Fitting a nanobody to the OmpA-like domain of outer membrane protein 40

A surface that mixes acidic, amide and hydrophobic side chains poses a double problem: a binder must cover the nonpolar groups while replacing the water it strips from the polar ones. Our site, on the OmpA-like domain of Porphyromonas gingivalis outer membrane protein 40, is such a surface. Every structure and binding outcome here comes from computation rather than experiment.

Target sequence: PTVTRVVVDNVVYFRINSAKIDRNQEINVYNTAEYAKTNNAPIKVVGYADEKTGTAAYNMKLSERRAKAVAKMLEKYGVSADRITIEWKGSSEQIYEENAWNRIVVMTAAE

Starting nanobody: EVQLVESGGGLVQPGGSLRLSCAASGFFFSNRFMSWVRQAPGKGLEWIGRIYPDGSTKYNPSLKSLVTISRDNSKNTLYLQMNSLRAEDTATYYCARTSILNARASPDGLDYWGQGTTVTVSS

This is the structural model for those sequences.
């Protein structure tokens, strides 16, 4: 069979109007960082905001702040900044139909 | 590696109750949406519902009066409680992990599946 590339993804959930990473979410960042370091894998970080609160402009900034907070925490856990790609979508993309669950940052590590 | 192992299936009489368990390993269970799906003999897959990290749930509207999904994050275990079972509930029941980037309320939104446990409802 062909070689299968392992992709690990994880998520940080945020409270409404916040880019602060709650203590119970830090483990998700830590575990992604450890995987990436062990496998020398780059990480893509994409921030999102729900579409039912705030303007599109506000949410673009909020999703950016969320993505940057997660990237900063990945660096704190030892991931080199040049291995991290950061994107943000504001409220332009809704992953889940349940509005509150779109307050997220998705981390994807691929080797 | 991700593993999902269902248990608790078996033969039950109509009107009976059954609780299925799913033991999860190889991933951070407490952070993931988890789902149950069933497949009756000769039929397609039927999404039962999912449970969120905080314990809240979303159910297939046609099944929500018959099932309760719960989780114990300290034991990495997902549960499906079924009551008032009927012959039409005979199926293989699968535990599955909901995909992060494609989390539809359907079988298409699931990235890892258990092997299934069979429930037979017969008098």
């Amino acid at each position: 069979p062909t070689v299968t590339r392992v992709v690990v993804d994880n998520v940080v959930y945020f409270r409404i109007n916040s880019a602060k990473i709650d203590r119970n979410q830090e483990i998700n960042v830590y575990n992604t960082a450890e995987y990436a370091k062990t496998n020398n894998a780059p990480i893509k970080v994409v921030g999102y905001a729900d579409e039912k609160t705030g303007t599109a402009a506000y949410n673009m900034k909020l999703s950016e702040r969320r993505a940057k907070a997660v990237a900063k925490m990945l660096e704190k856990y030892g991931v080199s900044a040049d291995r991290i790609t950061i994107e943000w979508k504001g409220s332009s993309e809704q992953i889940y139909e349940e509005n509150a669950w779109n307050r997220i940052v998705v981390m994807t590590a691929a080797e | 590696e991700v593993q999902l192992v269902e248990s608790g299936g078996g033969l039950v009489q109509p009107g009976g109750s059954l609780r299925l368990s799913c033991a999860a390993s190889g991933f951070f269970f407490s952070n993931r949406f988890m789902s149950w799906v069933r497949q009756a003999p000769g039929k397609g897959l039927e999404w039962i519902g999912r449970i969120y990290p905080d314990g809240s749930t979303k159910y297939n509207p046609s099944l929500k009066s018959l099932v309760t999904i719960s989780r114990d994050n300290s034991k990495n275990t997902l549960y499906l409680q079924m009551n008032s079972l009927r012959a039409e509930d005979t199926a293989t029941y699968y535990c599955a992990r909901t995909s992060i980037l494609n989390a539809r309320a359907s079988p298409d939104g699931l990235d890892y599946w258990g092997q299934g446990t069979t429930v037979t409802v017969s008098s």

Numbering is sequential along each chain, not by an antibody scheme. Each mutant is compared with the parent sequence, the best design so far, and a substitution is kept only where stated.

With A105P, predicted binding holds steady. This CDR3 alanine only grazes target E97, so there may be little to lose, though the mutant cannot be placed reliably on the target.

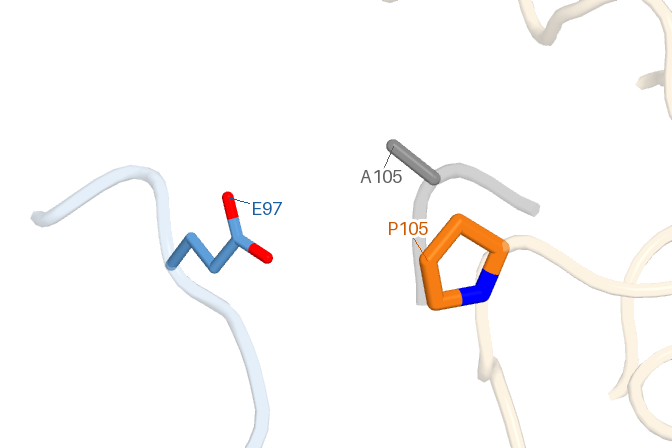
A105P beside target E97, with the old side chain gray, the new one orange and target residues blue. Dashes in these pictures mark polar contacts in a single prediction; a bond that most other predictions lack is treated as absent in the text.

Once S99R is in the sequence, affinity is expected to be about unchanged. The CDR3 serine just brushes target Y96. The mutant's position is uncertain, so we cannot say what the arginine reaches.

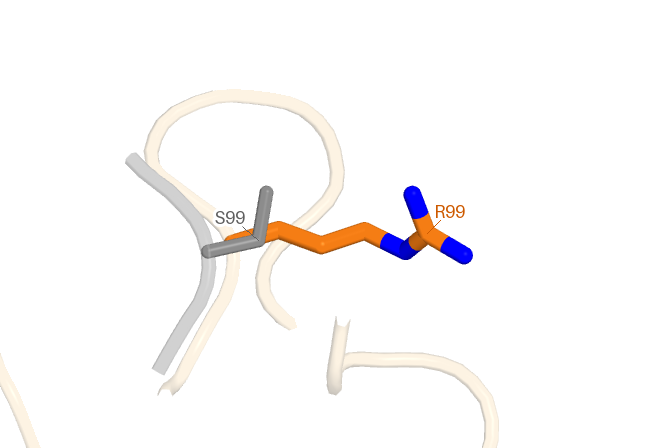
S99R, with no target residue near enough to draw.

The I100F mutant is predicted to bind about as tightly as the parent sequence. In CDR3, isoleucine rests against target D9, V11 and V106, and its backbone hydrogen-bonds to Y96. Phenylalanine adds packing with target I95 and Y96 but loses that bond. Other contacts also shift, and the gains and losses may cancel.

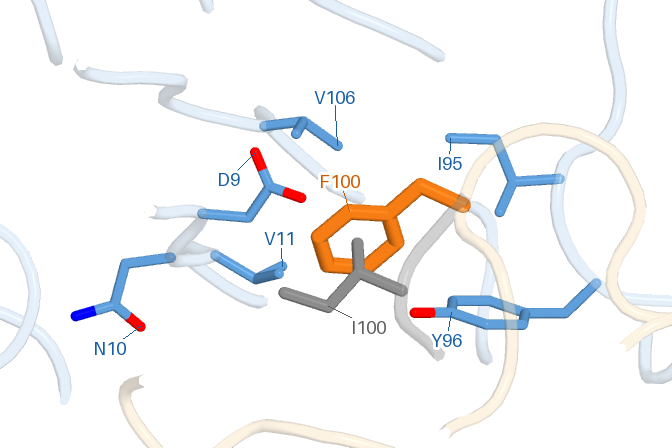
I100F among target D9, N10, V11, I95, Y96 and V106.

With D54M, modelled binding stays level. The CDR2 aspartate lies against target W101, whereas methionine finds no lasting partner, which suggests that this contact contributes little.

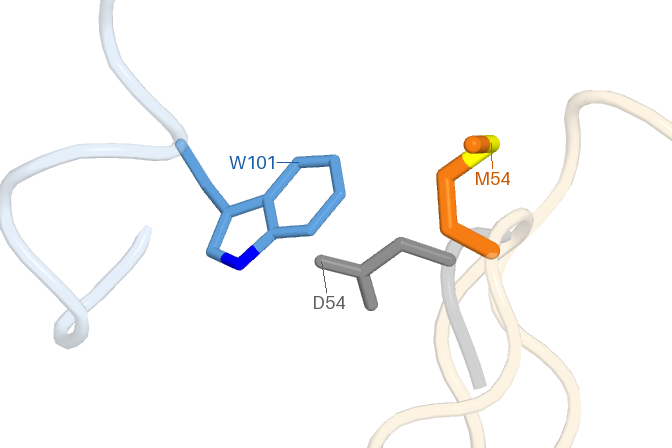
D54M beside target W101.

Once P53Y is in place, computed affinity is much the same. Tyrosine preserves the CDR2 proline's packing against target Y13 and W101 and adds a hydrogen bond to Q25. That bond may merely replace one with water.

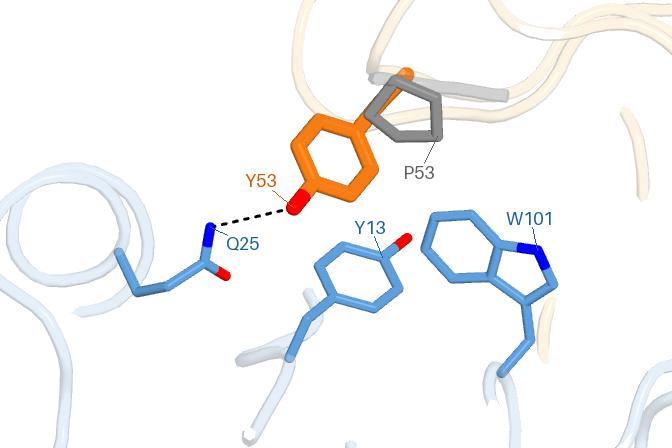
P53Y with target Y13, Q25 and W101.

The A105S mutant is predicted to bind more tightly than the parent sequence. Where alanine hardly reaches target E97, serine forms a hydrogen bond. A hydroxyl is a good donor to a carboxylate and adds little bulk, which probably explains the gain. A105S is carried forward.

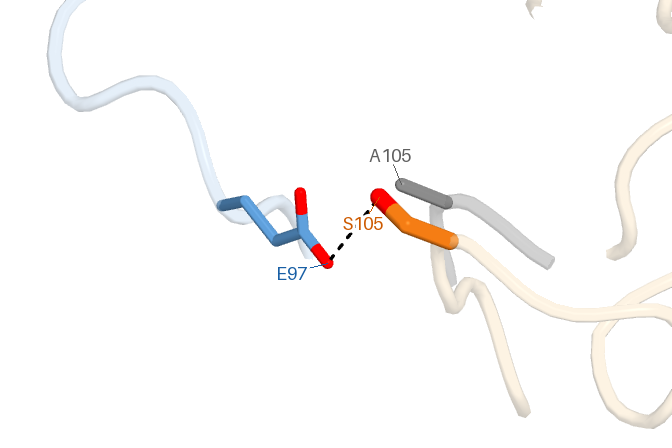
A105S beside target E97.

With R104A, predicted binding holds steady. This CDR3 arginine has no persistent target contact, and alanine only skims target E97. Binder I100 and A103 gain contacts with target I95, without evident benefit. A positive charge that lacks a partner appears dispensable.

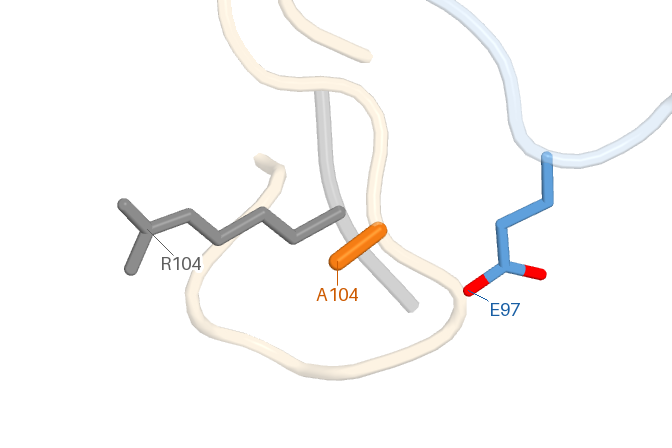
R104A beside target E97.

Once F33S is in the sequence, expected affinity is lower. The CDR1 phenylalanine lies against target Y96 and W101. No reliable arrangement emerges for the mutant, but a small polar serine presumably cannot cover those rings.

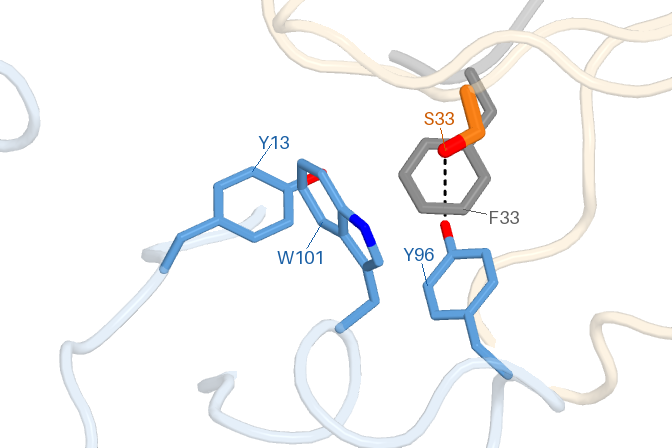
F33S with target Y13, Y96 and W101.

The F33W mutant is predicted to bind slightly less tightly than the parent sequence. Tryptophan retains the packing with target Y96 and W101 and hydrogen-bonds to Y13. However, binder N31, Y52 and P53 each lose some packing, so the larger ring seems to fit at its neighbors' expense.

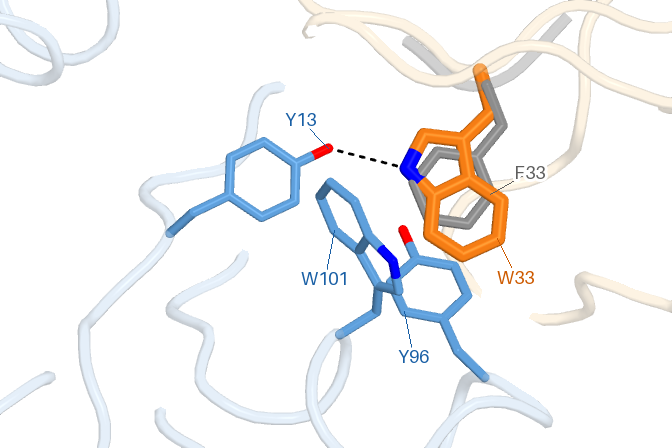
F33W with target Y13, Y96 and W101.

With P53W, modelled binding weakens sharply. Proline fits against target Y13 and W101, while the mutant has no dependable placement. Since tyrosine is tolerated here in the starting design, the bulk or shape of the indole is a likelier cause than the loss of proline itself.

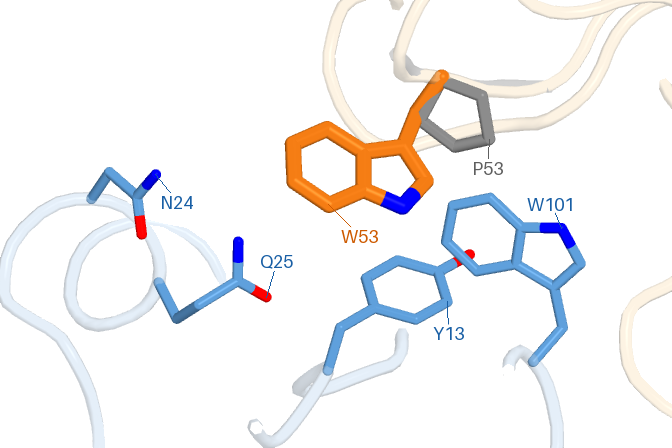
P53W with target Y13, N24, Q25 and W101.

Once R50K is introduced, predicted affinity is slightly higher. In the parent sequence, this CDR2 arginine forms a salt bridge with target E97, whereas lysine pairs with E98. Binder R32 also gains a salt bridge to target D9, and binder I100 meets target I95. Charge is conserved, so the small benefit may reflect these adjustments together. R50K joins A105S in the parent sequence.

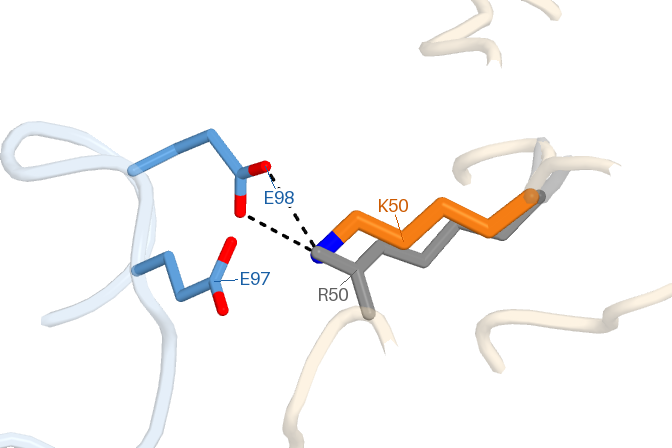
R50K with target E97 and E98.

The K58N mutant is expected to bind about as tightly as the parent sequence. This CDR2 position trades a salt bridge with target E97 for a hydrogen bond to E98. In CDR3, R104 gains contacts with target Q94 and I95, while binder I100, A103 and S105 lose others. The exchanges apparently balance.

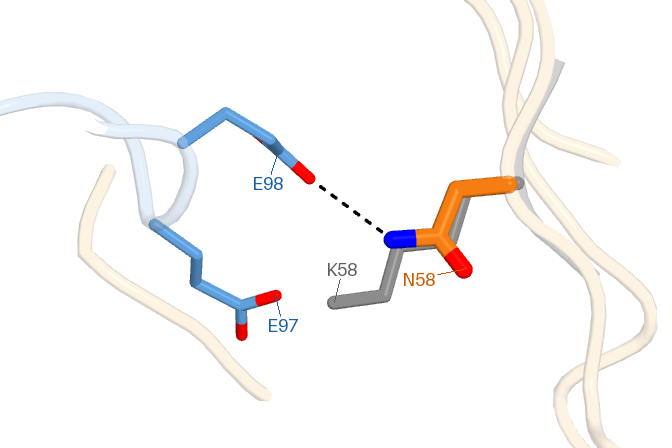
K58N with target E97 and E98.

With R32Y, computed binding scarcely moves. The CDR1 arginine forms a salt bridge with target D9, and tyrosine hydrogen-bonds to that residue's backbone instead. Nearby contacts rearrange, and either way of holding D9 seems adequate.

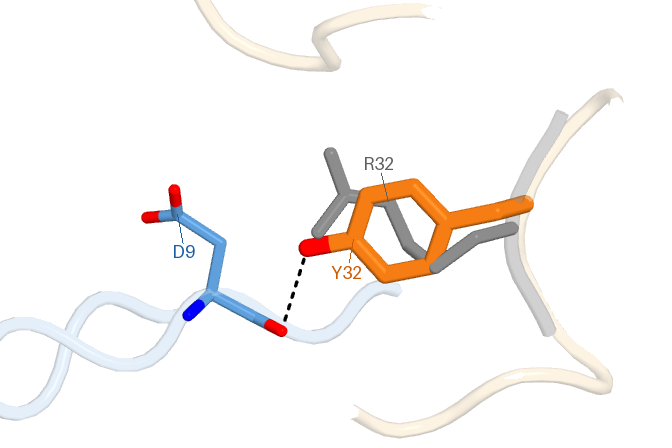
R32Y beside target D9.

Once F28M is in the sequence, predicted affinity is far lower. The CDR1 phenylalanine spans target V8, N10 and N31. Flexible methionine may be a poor replacement for that broad, rigid face, although the mutant's structure is too uncertain to confirm this.

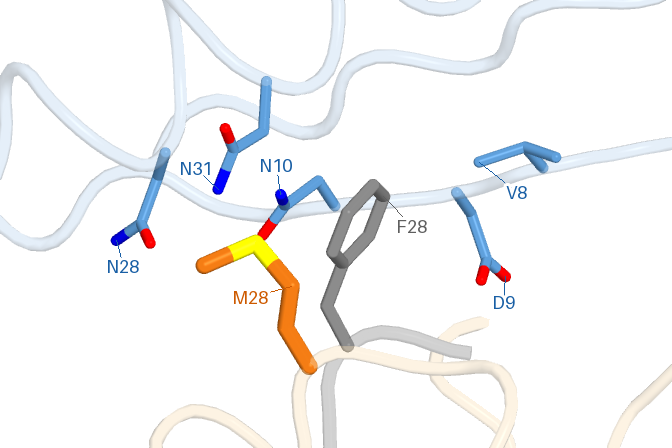
F28M among target V8, D9, N10, N28 and N31.

The I100Y mutant is predicted to bind less tightly than the parent sequence. Tyrosine keeps isoleucine's packing with target D9, V11 and V106 and exchanges I95 for Y96, which does not explain the decline. Phenylalanine is neutral in an earlier parent, so the cost may lie in accommodating the hydroxyl, or in the changed background.

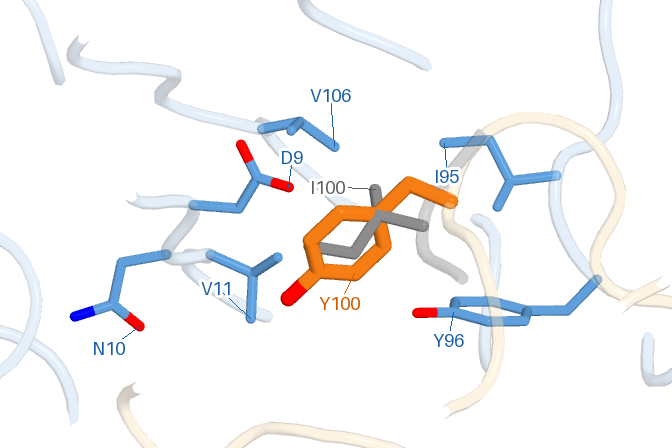
I100Y among target D9, N10, V11, I95, Y96 and V106.

With Y52R, modelled binding improves. The CDR2 tyrosine lies against target E98 and W101 and hydrogen-bonds to E98. Arginine preserves that packing and turns the hydrogen bond into a salt bridge. Its flat, positive guanidinium group suits both a carboxylate and an aromatic ring, a plausible source of the gain. Y52R is kept.

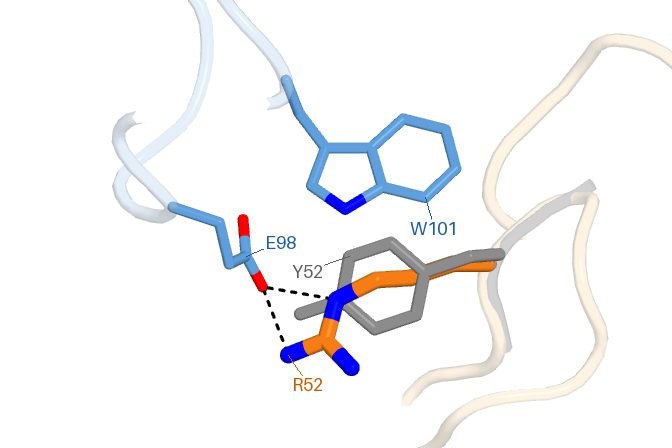
Y52R with target E98 and W101.

Once I100Y is placed in this updated parent sequence, expected affinity is far lower. Here isoleucine touches target D9 and V106, while tyrosine keeps D9, adds V11, I95 and Y96, and leaves V106. Binder N31 loses its hydrogen bond to the target V11 backbone, and binder R52 and A103 lose packing. The ring's wider reach may unsettle the rest of the interface.

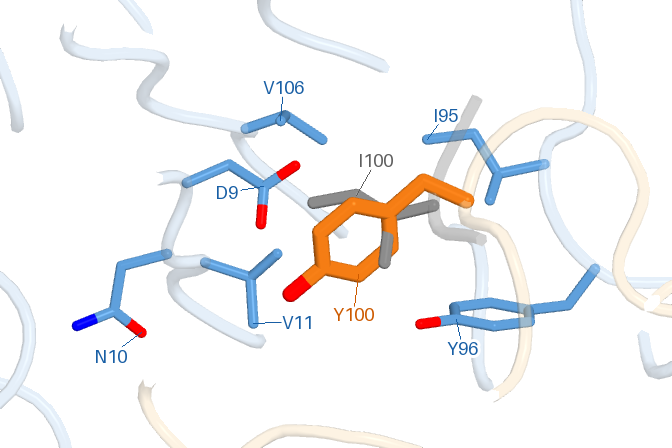
I100Y with target D9, N10, V11, I95, Y96 and V106.

The best design overall is R50K/Y52R/A105S. It is predicted to bind far better than the starting nanobody, with moderate confidence in the modelled interface.

Final sequence: EVQLVESGGGLVQPGGSLRLSCAASGFFFSNRFMSWVRQAPGKGLEWIGKIRPDGSTKYNPSLKSLVTISRDNSKNTLYLQMNSLRAEDTATYYCARTSILNARSSPDGLDYWGQGTTVTVSS

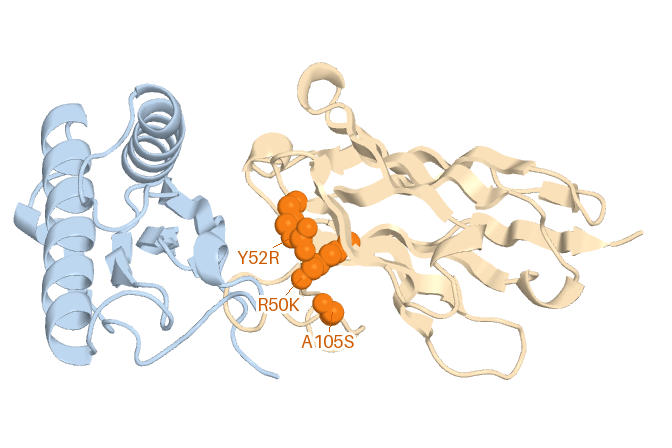
The whole final complex, with the target pale blue, the binder pale orange and the side chains of R50K/Y52R/A105S as orange spheres.

The predictions favor a binder that gives target E97 and E98 well-placed partners: lysine at 50, arginine at 52, where it also meets target W101, and a small hydrogen-bond donor, serine, at 105. Not every salt bridge seems essential, since binder positions 32 and 58 accept neutral hydrogen-bonding residues.

For packing, they favor phenylalanine at binder positions 28 and 33, proline or tyrosine at 53, and isoleucine at 100, where phenylalanine is also tolerated. Binder N31 supplies hydrogen bonds to target N10, V11, Y13 and N28, though no mutant tests its importance. The predictions argue against removing the rings at binder positions 28 and 33, putting tryptophan at 33 or 53, or placing tyrosine at 100.